Nanobody replacements against a DUF4242 domain-containing protein

Target, a DUF4242 domain-containing protein from an Actinomycetes bacterium: MPKFLIDRNFSKITEDELGEFAKNSKRMAIERFHDVVWHHSHVVIDPDGVVHTFCIYSAPDEARLRAHAAAFGGHQIDSIAIIAGDVDPDEIAV

Starting nanobody, numbered sequentially along the chain: QVKLQESGGGLVQPGESLTLSCAVSVRVSSLLGMGWYRQAPGKQREMVASIISDGDTFYLDSVKGRFTVSRDNTKNTVKLQMNSLKPEDTAIYYCNAFLLYDGRTYGYWGQGTQVTVSS

Co-folded model of the target and the binder:
Amino acid sequence: MPKFLIDRNFSKITEDELGEFAKNSKRMAIERFHDVVWHHSHVVIDPDGVVHTFCIYSAPDEARLRAHAAAFGGHQIDSIAIIAGDVDPDEIAV
Amino acid sequence: QVKLQESGGGLVQPGESLTLSCAVSVRVSSLLGMGWYRQAPGKQREMVASIISDGDTFYLDSVKGRFTVSRDNTKNTVKLQMNSLKPEDTAIYYCNAFLLYDGRTYGYWGQGTQVTVSS
């Protein structure tokens, strides 16, 4: 299955509120969206205090990721991009 | 810009029913999903129920079997039927909508409607 990078925008939410979104995201994937697999997320706070998560998911396509997000709602997706691969510094000879 | 207007809140006794309605300024059929959140005093906002574009519905465990979310494309609304209400259902209920536009997915919120179930 393809892997995707999702930029989610939560505006200025608290850590506890983000925790509730994370619980909903996980529950939806496990219970109802079996083809949507959450691997990892990075929490990023911009200089204005806006909370983003950069989330790594596997899914059949973007439409399934957007349906999963719509099931719990309450945030914004700024972008979804396919992950074409990884570059590991340990594998780079100099 | 999507505008959302909730109605139908009020004061009721335990075991009674209420229907919340959310009027939407865009066609309901064009949304990826719509749903209801609630926030009780001193608590975090929590998802209560949602319905997505294929008609699938999702519920908070504590409201399953009591609450039903639906949409009415003719009246351009989303509804939350709340049966067997309990004091712990007391909260401000917010309508939420999820729109795909130009490669981004936007979330919109209504102003909220108060539901109070007497203890």

All structures and outcomes here are model predictions, and none has been checked by experiment.

1. Against the target, L32F+L100F makes for a much worse predicted binder than the start. Both leucines, in the binder's CDR1 and CDR3 respectively, rest against the target's helical R66. With phenylalanines there, the model finds no reliable binding arrangement. Two rigid rings may crowd the arginine, though neither can be blamed individually.

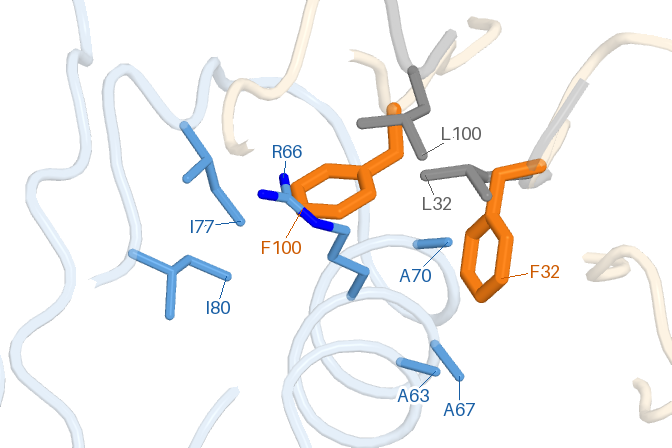
L32F+L100F overlaid on the earlier pose near target A63, R66 and A70, with old side chains gray, new ones orange and target residues blue. Each close-up shows one of several predicted models, with close polar atoms joined by dashes; only those that persist from model to model count as bonds in the text.

2. Modelling G103Y+R104Y suggests far poorer binding. In the starting CDR3, the backbone of G103 hydrogen-bonds to target R66, and R104 lies against target D78. The variant has no dependable pose. Added bulk or the loss of a positive charge beside an aspartate could be responsible.

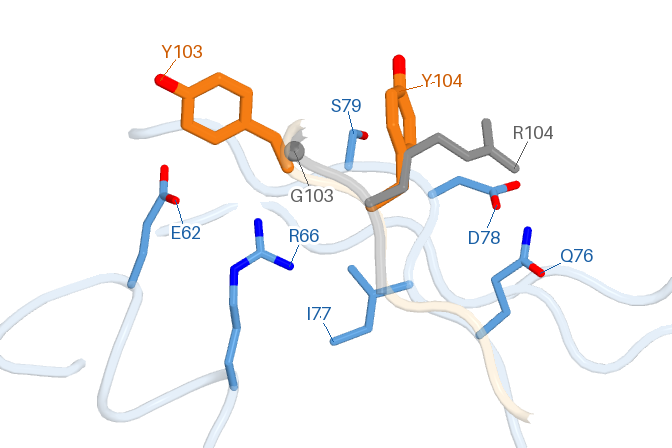
G103Y+R104Y overlaid on the earlier pose near target E62, R66 and D78.

3. The verdict on F58V+F98Y is that it should strongly destabilize binding. F58 in CDR2 covers a largely hydrophobic patch of target M28, R32, F33 and A71, while F98 in CDR3 touches target A69, A70, G73 and H75. Shrinking one side chain and adding a hydroxyl to the other leaves the complex uncertain, and the two effects cannot be separated.

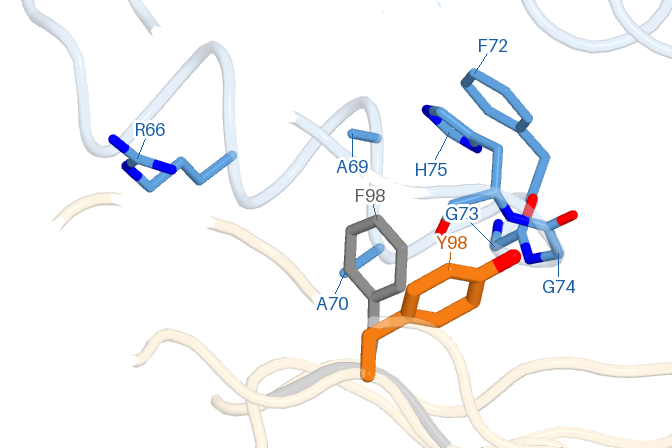
F98Y overlaid on the earlier pose near target A69, A70, G73 and H75.

4. Against the best design so far, still the start, L32S likely loses badly on binding. Serine is short and polar, and no convincing complex emerges. I infer that the binder's leucine offers a useful surface for the aliphatic stretch of target R66.

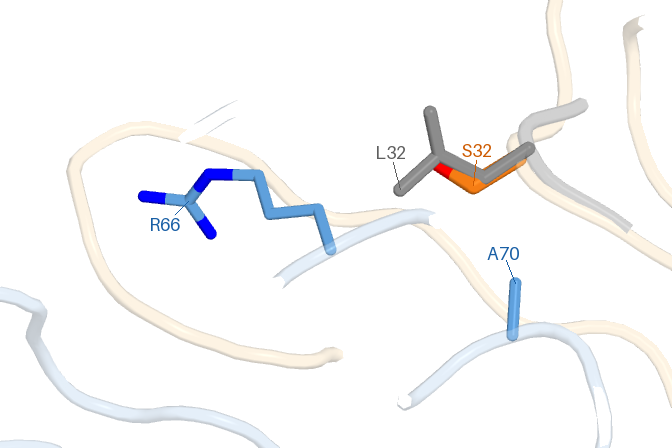
L32S overlaid on the earlier pose near target R66 and A70.

5. With F58Y on the binder, predicted affinity falls sharply. Only a hydroxyl is added, yet the model can no longer place the nanobody with confidence. The patch around target M28, F33 and A71 may lack room for that group, or a partner to hydrogen-bond with it.

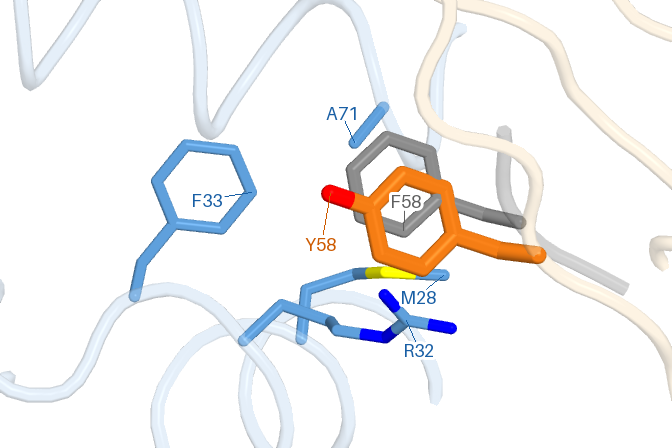
F58Y beside target M28, R32, F33 and A71.

6. Y106T makes for a worse binder in the prediction. The CDR3 tyrosine leans on Q76 in a target strand, whereas threonine only grazes target H75 and Q76. The binder's framework Y37 also loses its packing against target G74, so the shorter side chain may loosen the surrounding fit.

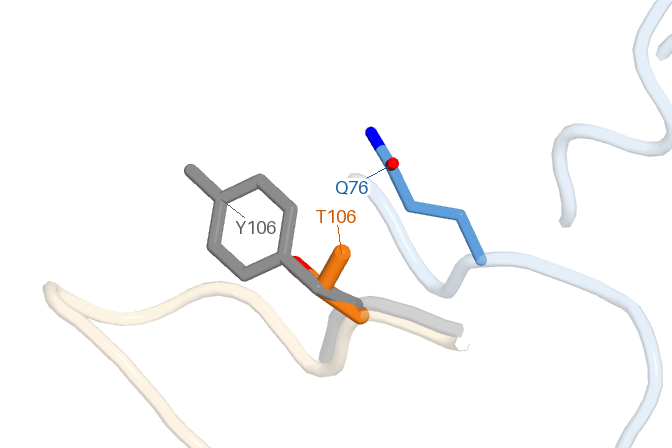
Y106T beside target Q76.

7. Modelling F58L points to much poorer binding. Leucine keeps the position hydrophobic but gives no trustworthy pose. Taken with F58Y, this suggests that the target's M28/F33 patch is sensitive to shape as well as polarity, and suits a flat, unsubstituted ring.

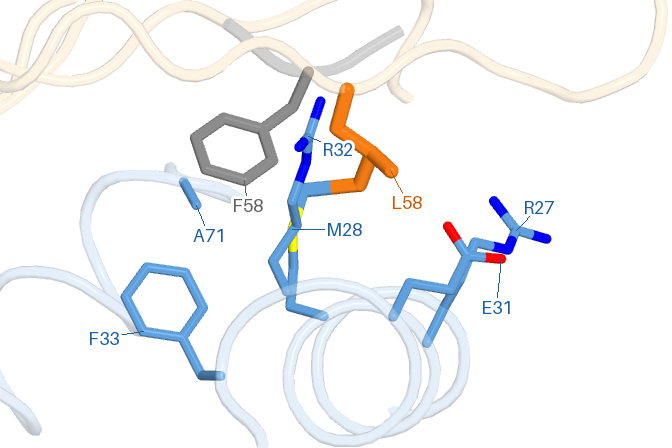
F58L beside target M28, R32, F33 and A71.

8. T105F comes out as strongly destabilizing for predicted binding. This CDR3 threonine hydrogen-bonds to target R66, packs against target I77 and pairs with the I77 backbone, as neighboring strands do. With phenylalanine, the docking becomes unreliable. The ring has no hydroxyl to offer and may be too large to let the backbones meet.

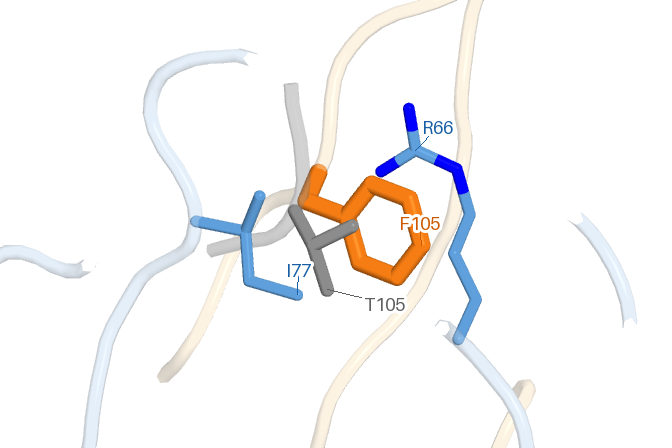
T105F overlaid on the earlier pose near target R66 and I77.

9. Against the best design so far, F98Q+G103R likely wins on binding. The binder's Q98 trades ring packing for hydrogen bonds to the backbone of target A70 and H75. R103 keeps the backbone bond that glycine makes to target R66 and adds a salt bridge to E62 on the target helix. Either could explain the gain, and both replacements are carried forward.

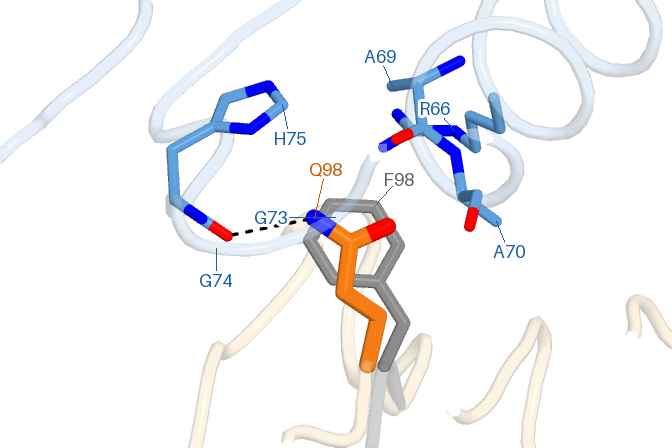
F98Q beside target A70, G73, G74 and H75.

10. With R104W added, computed affinity drops far below that of design 9. Tryptophan still lies against target D78 and even hydrogen-bonds to its backbone, but it gives up the positive charge. The binder also loses the R103 salt bridge to target E62 and the backbone bond from T57 in CDR2 to target R32. The large ring may shift the whole nanobody, costing more than it gains locally.

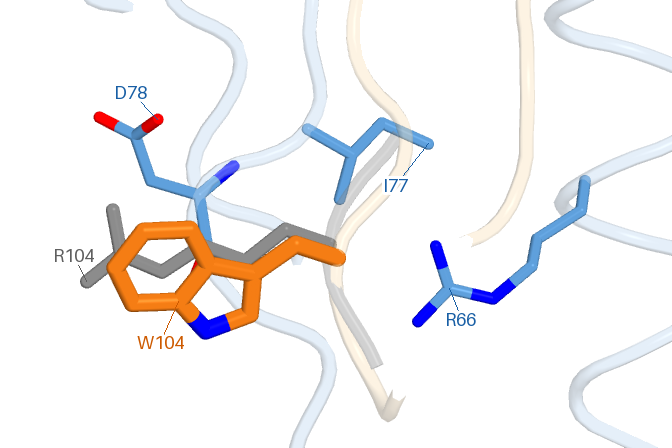
R104W beside target R66, I77 and D78.

11. S50T makes for an essentially unchanged binder in the model. Both residues at this CDR2 position hydrogen-bond to the backbone of target A71. Threonine's methyl adds some packing on that alanine without a clear benefit, so S50 stays.

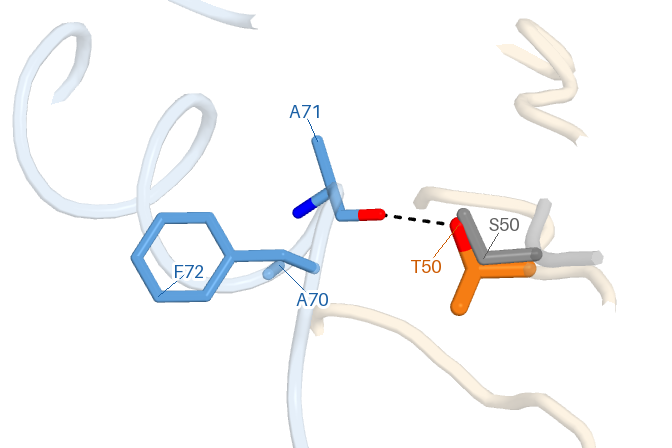
S50T beside target A70, A71 and F72.

12. Modelling M34A suggests better binding. Neither methionine nor alanine at this CDR1 position touches the target consistently, so the contacts do not explain the result. An effect on how the binder's loops settle is possible. A34 joins Q98 and R103 in the best design so far.

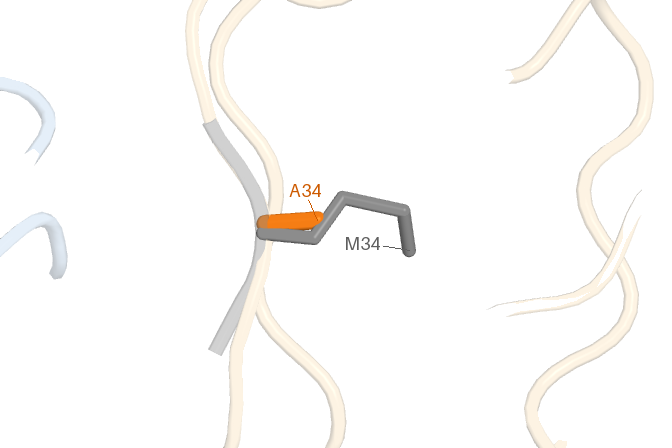
M34A, with no target residue close enough to be drawn.

13. The verdict on Q98F is that it should destabilize binding. Restoring the binder's phenylalanine brings back packing on target A69, A70, G73 and H75 but removes the hydrogen bonds to the A70 and H75 backbone. This isolates one replacement from design 9 and shows glutamine is favored in this background, plausibly because the exposed target backbone suits a polar partner.

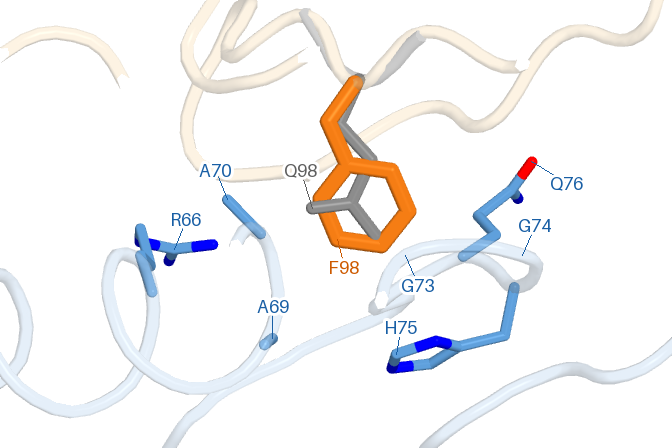
Q98F beside target A69, A70, G73 and H75.

14. Against the best design so far, Q98E likely loses on binding. Glutamate packs on target A70 and G73 and bonds to the G74 backbone in place of A70 and H75. Binder Y106 gains contact with target Q76, but L32 loses target R66 and Y37 loses its packing on target G73. Polarity alone seems insufficient: a carboxylate cannot donate hydrogen bonds as an amide does, and it is costly to bury.

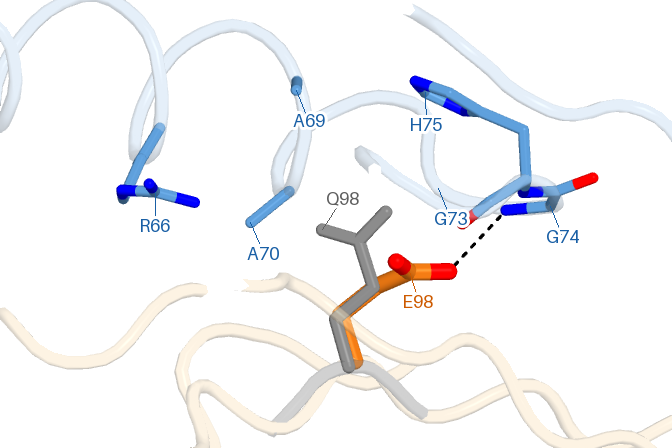
Q98E beside target A70, G73, G74 and H75.

15. With G107N on the binder, predicted affinity rises above that of design 12. The CDR3 glycine scarcely reaches target H75 and Q76. Asparagine packs along target G74, H75 and Q76 and hydrogen-bonds to the backbone of the first two. That apparently outweighs the loss of the binder's Q98 hydrogen bonds and of a contact between its Y37 and target F21. N107 is carried forward.

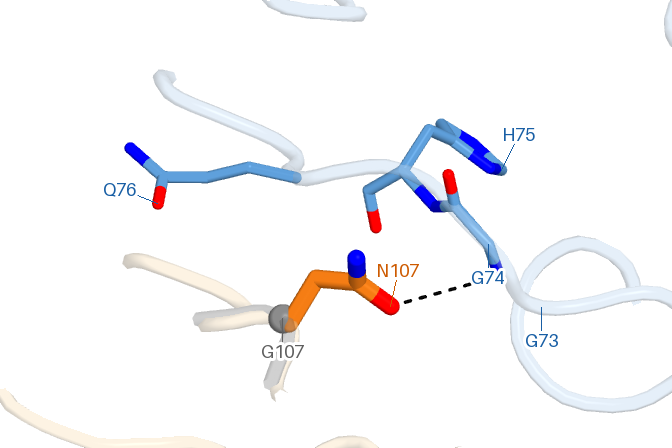
G107N beside target G74, H75 and Q76.

16. S50F+F58D makes for a worse predicted binder. F50 exchanges serine's hydrogen bond to target A71 for packing on A71, F72 and G73. D58 forms salt bridges with target R27 and R32 and still touches M28, but leaves F33 and A71 and sits near the like-charged E31. Elsewhere, binder L32 and Q98 gain packing, while Y37, M47 and I52 lose some. The salt bridges may explain why a pose survives without the F58 ring, but neither replacement is tested alone.

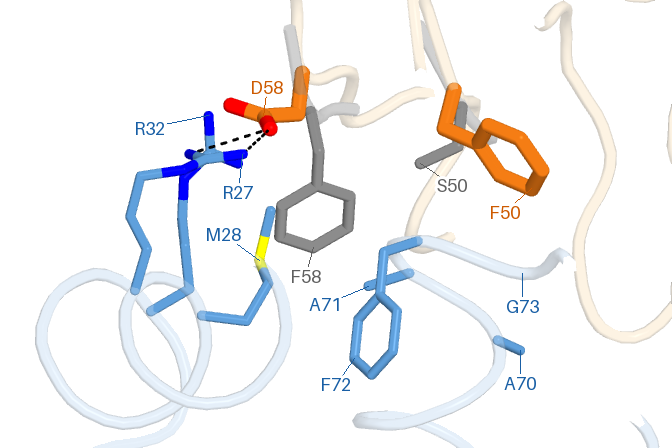
S50F+F58D beside target R27, M28, R32, A71 and F72.

17. Modelling R103W+N107H suggests far poorer binding. Tryptophan cannot make the binder's R103 salt bridge to target E62, and histidine puts a ring where N107 bonds to the backbone of target G74 and H75. The resulting pose is too uncertain to interpret, and either replacement could be the cause.

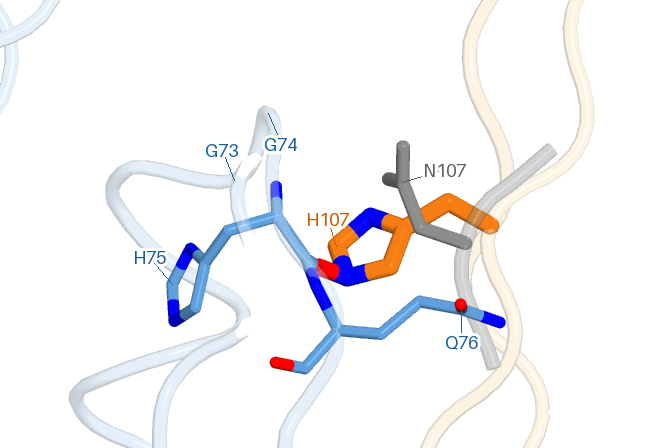
N107H beside target G73, G74, H75 and Q76.

18. N107L is predicted to destabilize binding strongly. Leucine still packs along target G74, H75 and Q76, and its backbone bonds to Q76, but asparagine's hydrogen bonds are gone. Binder N96 also loses its bond to target G74, and Y37 its packing on target G73. Since leucine is similar in size, the amide chemistry probably matters more than filling the space.

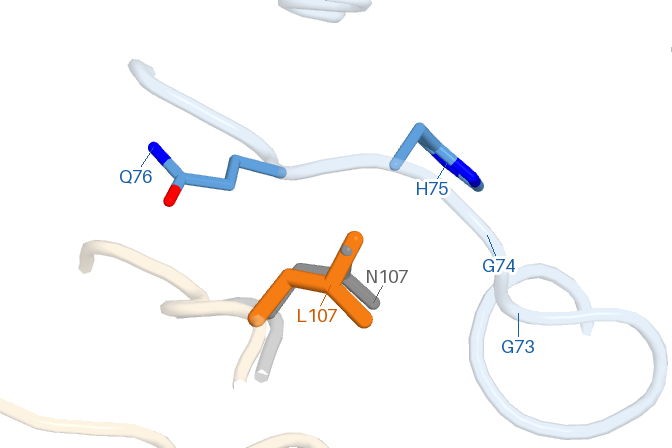
N107L beside target G73, G74, H75 and Q76.

The best overall is design 15, which carries M34A+F98Q+G103R+G107N. It has a confidently modelled interface and is predicted to bind far better than the start.

Final sequence: QVKLQESGGGLVQPGESLTLSCAVSVRVSSLLGAGWYRQAPGKQREMVASIISDGDTFYLDSVKGRFTVSRDNTKNTVKLQMNSLKPEDTAIYYCNAQLLYDRRTYNYWGQGTQVTVSS

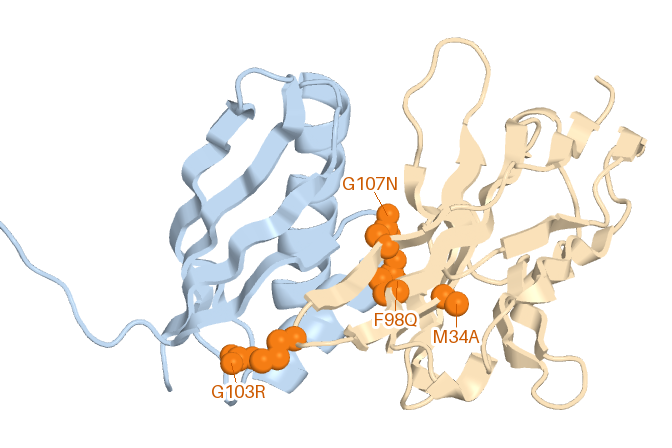
The final complex, with the target pale blue, the binder pale orange and the side chains that differ from the start as orange spheres.

So what does this target want? Along its G73 to H75 loop, the predictions favor neutral polar groups that can meet exposed backbone. The binder supplies these with Y37, N96 and N107. Glutamine is also preferred to phenylalanine or glutamate at binder position 98, although in the final model it only packs on target A70. Avoid leucine at 107.

On the target's M28/R32/F33/A71 patch, the predictions favor keeping the binder's F58, since even tyrosine and leucine fare badly. Nearby, serine or threonine at binder position 50 serves the A71 backbone about equally well.

Around the target's R66 and its Q76 to D78 strand, they favor keeping binder L32, L100 and T105, and tyrosine over threonine at 106. Arginines at binder positions 103 and 104 form salt bridges with target E62 and D78 in the final model, though the benefit of R103 is never isolated. Away from the contacts, alanine is favored over methionine at binder position 34.

Above all, the predictions argue against adding aromatic bulk at binder positions 103 to 105, where every design that does so fares far worse, and against judging a replacement by its new contacts without checking what its neighbors lose.